Side-chain changes in a minibinder designed against UPF0201 protein DRO42_00580

The starting design was a helical minibinder of 82 residues, modelled with its first two helices against a largely helical patch of UPF0201 protein DRO42_00580 from a Candidatus Bathyarchaeota archaeon.

Target sequence: MTRVEIAVEAVVNPTESVEKVERAVRNVLGDVDLKQHTRGNTTVLECHMNGVESLRHLREQLRRARIRGAARALLTRSTQGSTLIFGLNRQAAYAGRVSFYHSREAPLGPIKITIRGDVDAAIRYLCEQ

Starting design: SEEEQKEAAEEFMSRVFGFLLVLLQVIEQNQVPVDKKDYKELEKALATITVKNAKKVLKKAIKVYKKLPKKYQKKVMKEYNQ

This is the structural model for those sequences.
């Protein structure tokens, strides 16, 4: 039986506070264990989780926002083999909304989510359950 | 060059993808009345868009966009340019 591993990454830009980026991440993913790393002058927030149940807060946010149809299409397209990579708009997340990051050049970058393993199960969990 | 043409085509497809994504998000979030068949076609297009069909997809998306009340057209453009 294939399982899923989930990695979350958010770069803290010089114009942002760590606390605001943490809030944005928690607004869309819930109470996750965020670790802070510093690479030169750049701070990065990371989280590693296992199992689709760790995505339950995001699932609820997608349901509340009524965007599960668009989410299913985006996540399906964003899958290559056993890897799914997508982004959430962090400005929306800071305001407590879930919206997908798109190729229009949002200046602060995404809350990046990487899912490995049974990505079809993760998509079903997020969009159909 | 051939490489520049390929990059331009991929950039165009990427921009169409982003527009379609925002369009669908606005329709869903605001419960905008849209023909269900049109909506489902756009969902499928979002999942299957390629460089080769991006112009066709854009035409379908614009057709639906133009049917939206003006306030939602403005919202789509605001979110798309965000």
């Amino acid at each position: 039986m294939t399982r899923v591993e989930i990695a979350v990454e958010a770069v803290v830009n010089p114009t942002e506070s760590v606390e605001k980026v943490e809030r944005a991440v928690r607004n869309v993913l819930g109470d996750v264990d965020l670790k802070q790393h510093t690479r030169g002058n750049t701070t990065v927030l990371e989280c590693h989780m296992n199992g689709v149940e760790s995505l339950r807060h995001l699932r609820e946010q997608l349901r509340r926002a009524r965007i599960r149809g668009a989410a299913r299409a985006l996540l399906t397209r964003s899958t290559q083999g056993s890897t799914l990579i997508f982004g959430l708009n962090r400005q929306a997340a800071y305001a407590g909304r879930v919206s997908f990051y798109h190729s229009r050049e949002a200046p602060l970058g995404p809350i990046k989510i990487t899912i490995r393993g049974d990505v079809d199960a993760a998509i079903r969990y997020l969009c159909e359950q | 060059s051939e490489e520049e043409q390929k990059e331009a085509a991929e950039e165009f497809m990427s921009r169409v993808f982003g527009f379609l994504l925002v369009l669908l998000q606005v329709i869903e979030q605001n419960q905008v009345p849209v023909d269900k068949k049109d909506y489902k076609e756009l969902e499928k297009a979002l999942a299957t868009i390629t460089v080769k069909n991006a112009k066709k997809v854009l035409k379908k998306a614009i057709k639906v966009y133009k049917k939206l009340p003006k306030k939602y057209q403005k919202k789509v453009m605001k979110e798309y340019n965000q």

Along the binder's first helix, Phe17 lay against target Leu74 and Arg77, Leu21 against target Leu74, and Val22 against target His102. Binder Gln25 hydrogen-bonded to the backbone of target Phe100, while binder Glu28, Gln29 and Gln31 gathered around target Arg66 and Ile67. From the second helix, Glu43 met target Gly69, and Leu46 and Ala47 covered target Ala73. The backbone of binder Ile49 hydrogen-bonded to target Arg77, and binder Tyr80 rested on target His102.

All structures, and all verdicts on whether a change helped binding, were computed rather than measured. Every change was made in the binder, on the running best, which at first was the starting design.

Phenylalanine in place of Leu21, with aspartate in place of Ala47, was predicted to be damaging. The complex could not be modelled reliably. An aromatic ring may have been too bulky where leucine had met target Leu74, or a short, charged side chain may have sat poorly on target Ala73.

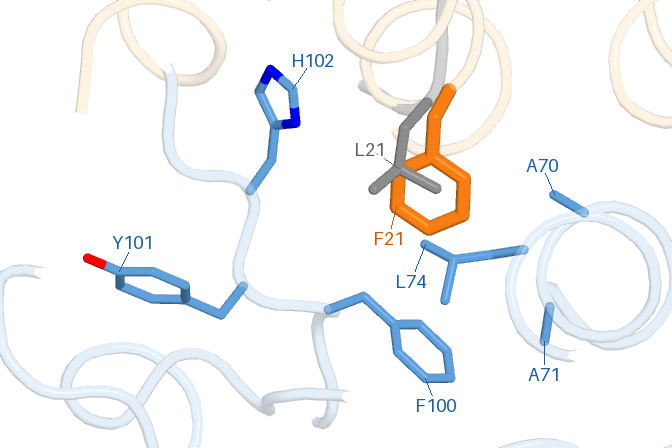
Phenylalanine in place of Leu21 near target Leu74 and Phe100, with the old side chain gray, the new one orange and target residues blue. Throughout, dashed lines are the polar contacts of just the one model drawn; some don't hold up in repeat predictions, and the text doesn't count them.

The next design had isoleucine in place of Leu21, leucine in place of Gln31, glutamine in place of Leu46 and phenylalanine in place of Gln82, and the predicted effect was damaging. No dependable binding arrangement emerged. Both leucines had made nonpolar contacts, with target Leu74 and Ala73 respectively, which a differently branched side chain and a polar amide might reproduce poorly.

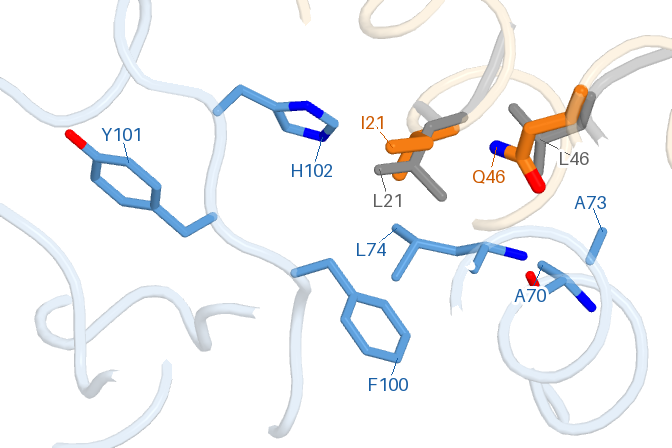
Isoleucine in place of Leu21 and glutamine in place of Leu46, with target Ala73, Leu74 and Phe100.

Lysine in place of Tyr39 and glutamate in place of Ala47 were together predicted to be strongly advantageous. Glu47 kept alanine's contact with target Ala73 and, being longer, also reached target Thr76. Tyr39 had only grazed target Ala70, and Lys39 made no lasting contact. Binder Glu28 exchanged its contact with target Arg66 for one with Gly69 and gained a hydrogen bond to the backbone of target Ala70. These gains may explain the result, though neither change could be credited alone. Both were carried forward.

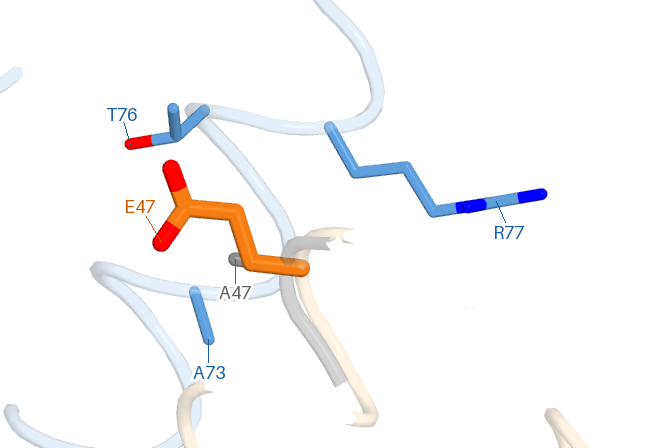
Glutamate in place of Ala47, beside target Ala73, Thr76 and Arg77.

Glutamate in place of Gln31, with valine in place of Ala61, was predicted to be tolerated, leaving binding about the same. A salt bridge replaced glutamine's hydrogen bond to target Arg66, while position 61 stayed clear of the target. Binder Leu21 lost contact with target Leu74, which may have offset any gain from the paired charges. The running best was retained.

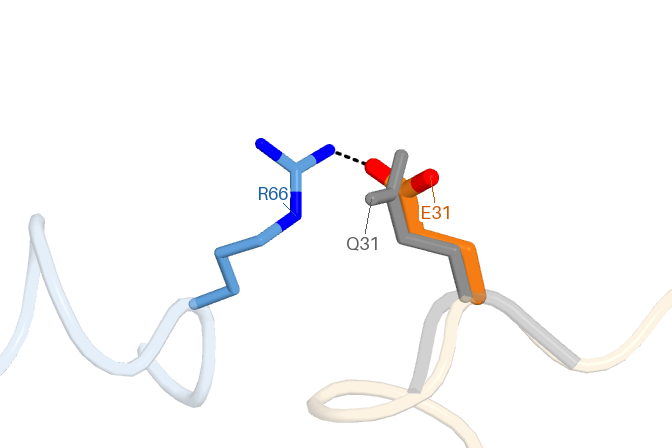
Glutamate in place of Gln31, beside target Arg66.

Serine in place of Val51 and phenylalanine in place of Tyr65 gave a damaging prediction. Neither position, both in the third helix, had sustained contact with the target before or after, so the interface offered no explanation.

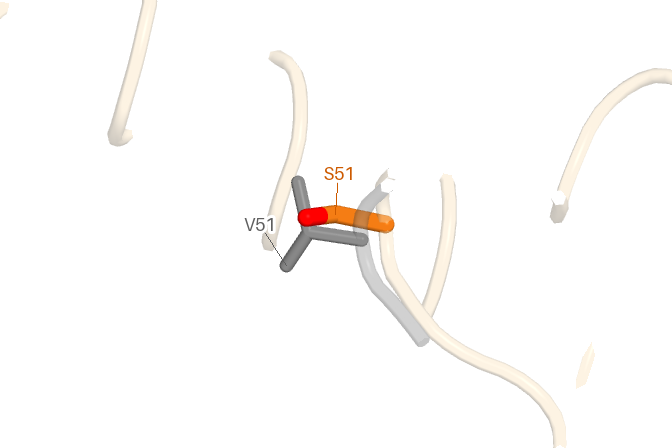
Serine in place of Val51, with no target residue near enough to be drawn.

A design with phenylalanine in place of Leu21, methionine in place of Val22, alanine in place of Leu46 and lysine in place of Glu47 was predicted to be severely damaging. Its position on the target was uncertain. In the running best, Leu21 spanned target Leu74 and Phe100, Val22 met target His102, and Leu46 covered target Ala73 and Leu74, so much of the nonpolar packing was altered at once. Lysine also brought positive charge near target Arg77.

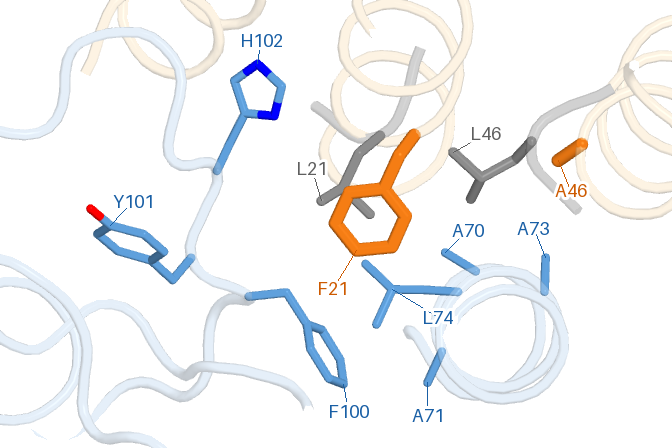
Phenylalanine in place of Leu21 and alanine in place of Leu46, with target Ala73, Leu74 and Phe100.

Proline in place of Leu21, with alanine in place of Gln31, was also predicted to be highly damaging, and no credible complex was obtained. Proline lacks the backbone hydrogen that a helix needs and could have distorted the segment facing target Leu74 and Phe100. Alanine could not supply glutamine's hydrogen bond to target Arg66.

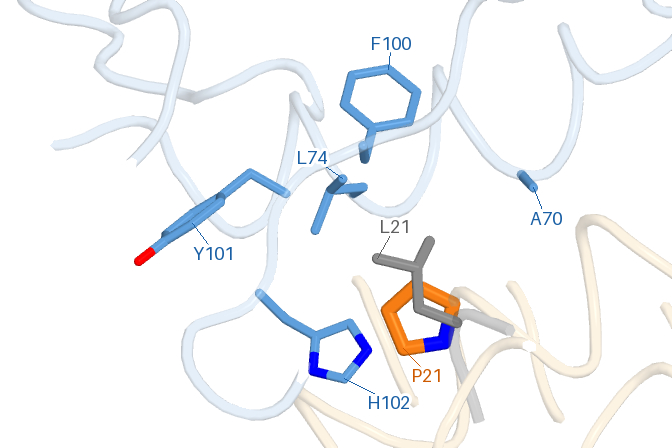
Proline in place of Leu21, near target Leu74 and Phe100.

Tyrosine in place of both Glu28 and Gln31 was predicted to be damaging. Glu28 had hydrogen-bonded to the backbone of target Gly69 and Ala70. Tyr28 lost those bonds, lying instead against target Arg66 and Ile67 and bonding to Arg66 through its own backbone. Tyr31 touched target Arg66 without a hydrogen bond. The rings, and a new contact between binder Leu46 and target Ala70, apparently did not make up for the lost polar interactions.

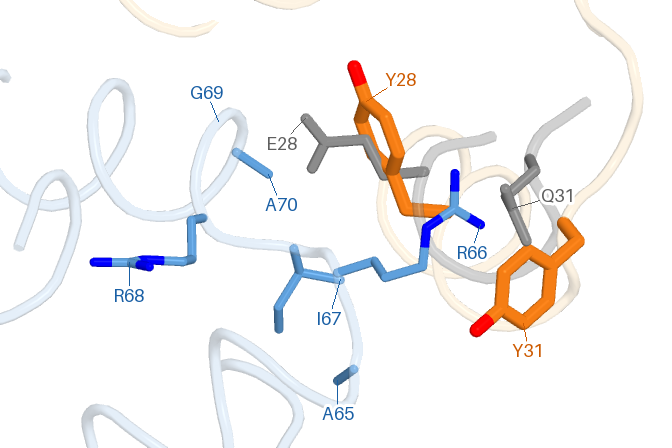
Tyrosine in place of Glu28 and Gln31, with target Arg66, Ile67, Gly69 and Ala70.

For phenylalanine in place of both Met13 and Tyr80, aspartate in place of Gln31 and alanine in place of Glu47, the prediction was strongly damaging. The binder could not be placed with confidence. Alanine gave up the length that had reached target Thr76, and aspartate may have been too short for target Arg66. Met13 and Tyr80 had only brushed the target.

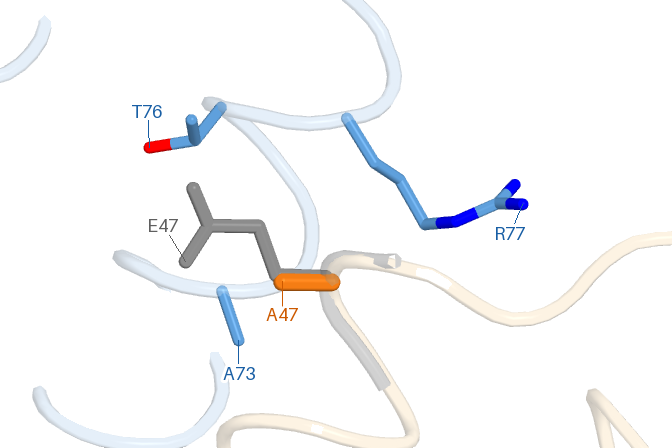
Alanine in place of Glu47, beside target Ala73, Thr76 and Arg77.

Glutamate in place of Gln31, now paired with phenylalanine in place of Tyr80, was predicted to be damaging. Glu31 formed its salt bridge with target Arg66 but no longer packed against it, and binder Leu21 gained a contact with target His102. Phe80, like tyrosine, only skimmed that histidine. As Glu31 had been tolerated alongside Val61, the missing tyrosine hydroxyl may have mattered, though the contacts did not show how.

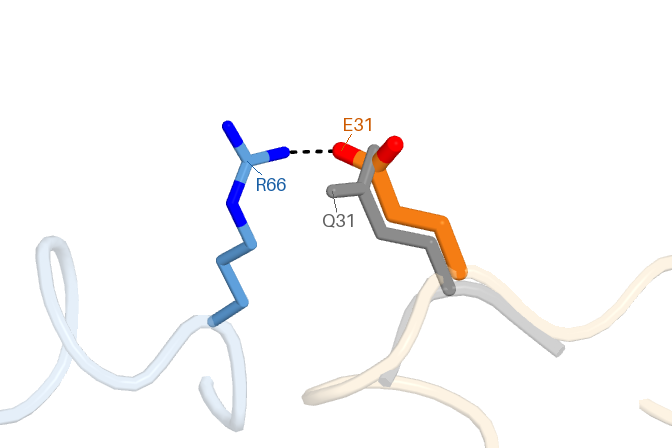
Glutamate in place of Gln31, with target Arg66.

Proline in place of Asp35 and glutamine in place of Glu43 were predicted to be highly advantageous. Gln43 lay against target Gly69 as glutamate had, position 35 remained off the interface, and binder Leu24 newly met target Ala70. Proline may have stiffened its loop, and a neutral amide may cost less to shield from water than a carboxylate, but the effects were not separated. This design became the running best.

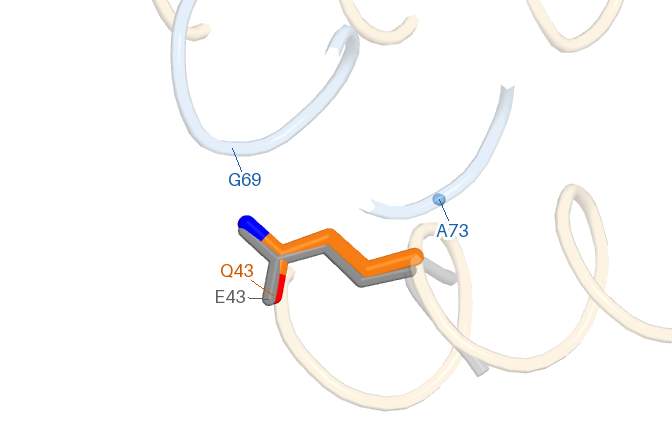
Glutamine in place of Glu43, beside target Gly69 and Ala73.

Proline in place of Glu11, glutamine in place of both Leu21 and Glu28, and threonine in place of Glu79 were predicted to be severely damaging. No reliable binding mode was found. Possible causes included a proline within the first helix, a polar group facing target Leu74 and Phe100, and weaker hydrogen bonding to the backbone of target Gly69 and Ala70 once position 28 lost its charge.

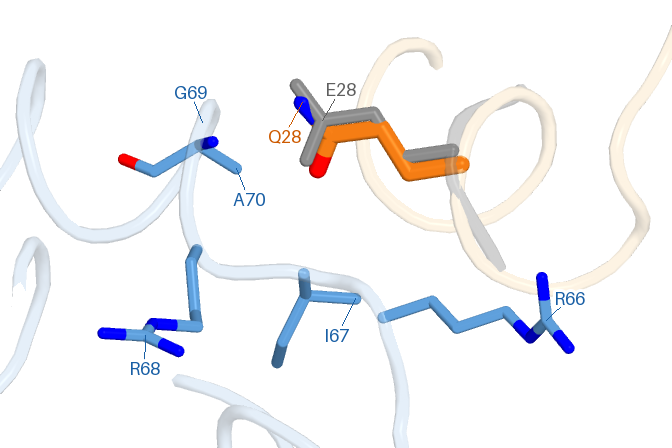
Glutamine in place of Glu28, laid onto the earlier design's pose, with target Ile67, Gly69 and Ala70.

Serine in place of Met13, glycine in place of Gln43, proline in place of Glu47 and leucine in place of Gln82 made up a design predicted to be very damaging. Gly43 lost target Gly69, Pro47 kept target Ala73 but lost Thr76, and binder Leu21 and Leu24 came away from their target partners. Glycine and proline both disfavor helices and may have unsettled the second one. New interactions, including a backbone hydrogen bond from Leu82 to target Ala106 and a salt bridge from binder Glu79 to target Arg97, did not compensate.

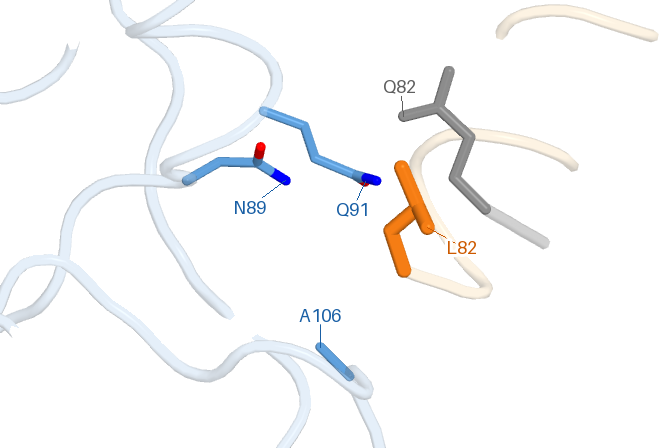
Leucine in place of Gln82, near target Asn89, Gln91 and Ala106.

Aspartate in place of both Glu11 and Thr48, threonine in place of Glu28 and histidine in place of Gln82 were predicted to be strongly damaging. The modelled complex was unreliable. Of the replaced residues, only Glu28 had been closely engaged, and threonine was probably too short to reproduce its bonds to the backbone of target Gly69 and Ala70.

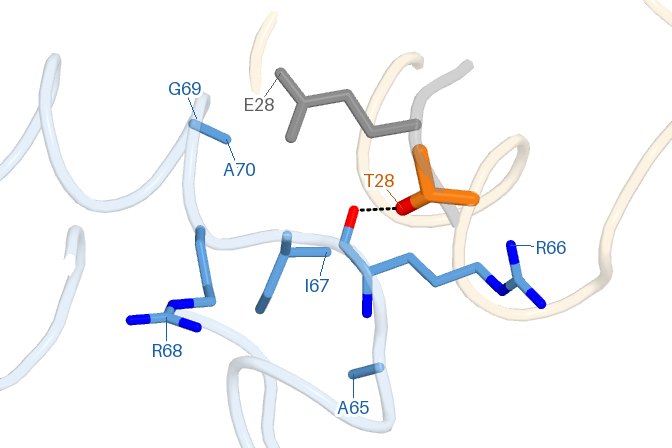
Threonine in place of Glu28, with target Ile67, Gly69 and Ala70.

Leucine in place of Phe17, glutamate in place of Gln31, valine in place of Ala61 and phenylalanine in place of Tyr65 were predicted to be advantageous. Leu17 kept contact with target Arg77 but gave up Leu74, while binder Leu46 gained contact with that leucine and a backbone hydrogen bond to target Arg77. The smaller residue may have let the second helix settle closer. Glu31 both packed against and formed a salt bridge with target Arg66, and positions 61 and 65 stayed away from the target. No change was tested alone, and all four were carried forward.

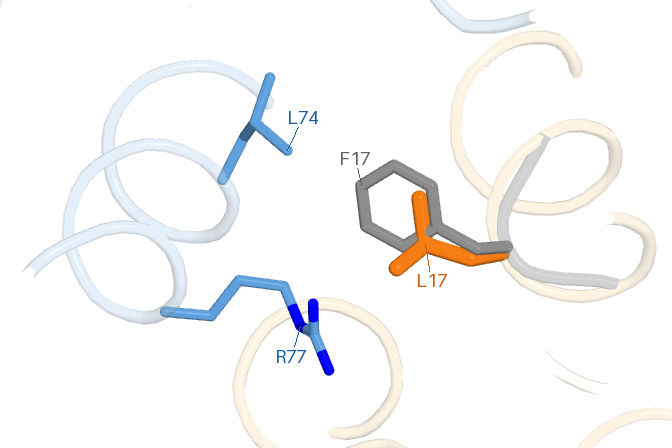
Leucine in place of Phe17, beside target Leu74 and Arg77.

With arginine in place of Leu17, alanine in place of Leu21, leucine in place of Gln25 and glutamine in place of Glu31, the predicted effect was severely damaging. No convincing complex resulted. Leucine could not replace the hydrogen bonds of Gln25 to target Ser99 and the Phe100 backbone, and alanine offered little to target Leu74. Arginine may have repelled target Arg77, and glutamine could not form the salt bridge with target Arg66.

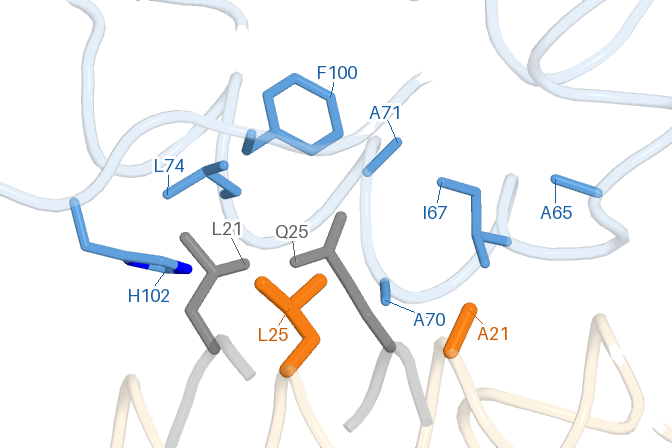
Leucine in place of Gln25 and alanine in place of Leu21, with target Ile67, Leu74 and Phe100.

Glutamate in place of Arg15, with arginine in place of Glu79, was predicted to be damaging. Position 15 had no stable target contact in either form. Arg79 gained a hydrogen bond to target Ser99, whereas glutamate had scarcely reached target His102, so the contacts did not account for the decline.

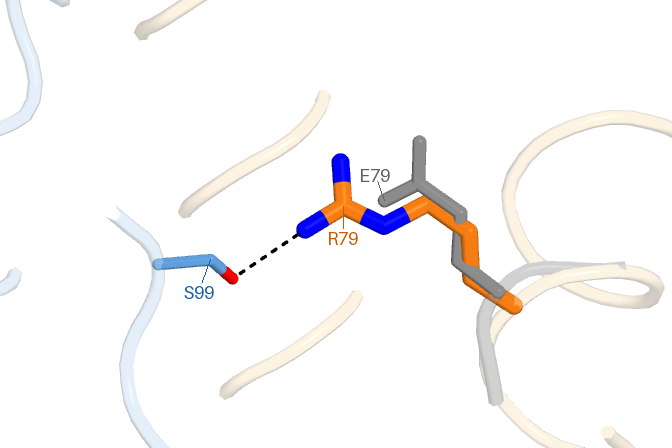
Arginine in place of Glu79, beside target Ser99.

Aspartate in place of Glu11, tyrosine in place of Leu24, methionine in place of Glu31 and leucine in place of Glu47 were predicted to be highly damaging. Leu47 still covered target Ala73 and Thr76, and Asp11 gained a salt bridge with target Arg104, but Met31 lost the one with target Arg66. Tyr24 spread from target Ala70 onto Gly69, perhaps displacing binder Glu28, which lost both its packing and its hydrogen bond there. Binder Leu21 also lost target Phe100.

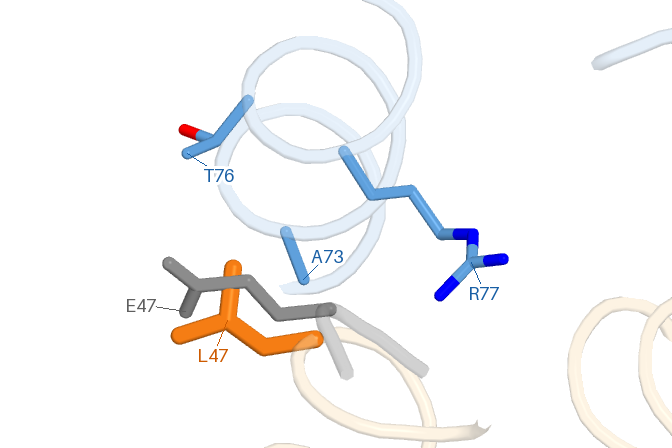
Leucine in place of Glu47, beside target Ala73, Thr76 and Arg77.

The best design overall carried Leu17, Glu31, Pro35, Lys39, Gln43, Glu47, Val61 and Phe65. Its interface was confidently modelled, and its predicted binding was far better than that of the starting design.

Final design: SEEEQKEAAEEFMSRVLGFLLVLLQVIEQNEVPVPKKDKKELQKALETITVKNAKKVLKKVIKVFKKLPKKYQKKVMKEYNQ

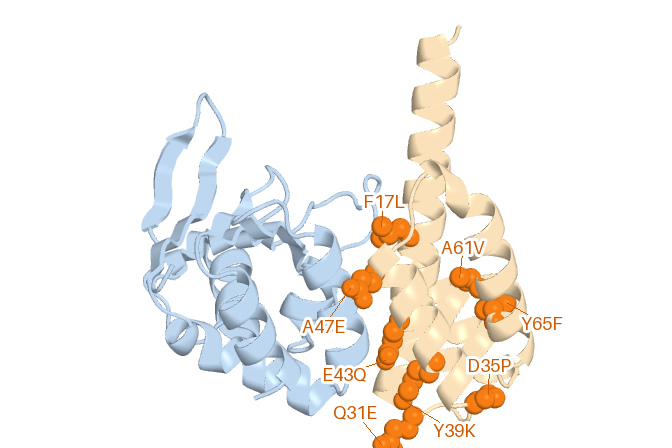
The final complex, with the target pale blue, the binder pale orange and the side chains that differ from the start as orange spheres.

Although changes were always tested in groups, the predictions favored a consistent pattern. The nonpolar center of the site suited leucines: binder Leu21 against target Leu74 and Phe100, Leu46 against target Ala73 and Leu74, Leu24 against target Ala70 and Leu17 against target Arg77, with binder Val22 on target His102. Every design that replaced Leu21 lost a reliable binding arrangement.

Around this center, the predictions favored long polar side chains: binder Glu28 bonding to the backbone of target Gly69 and Ala70, Gln25 bonding to target Ser99 and the Phe100 backbone, Gln43 over target Gly69, and Glu47 across target Ala73 and Thr76. Glutamate at binder position 31 complemented target Arg66, although that salt bridge did not guarantee a gain. The predictions disfavored designs that put aromatic rings at binder positions 21, 24 or 28, proline or glycine within the contacting helices, or positive charge near target Arg77, and those that traded central contacts for new ones at the edge.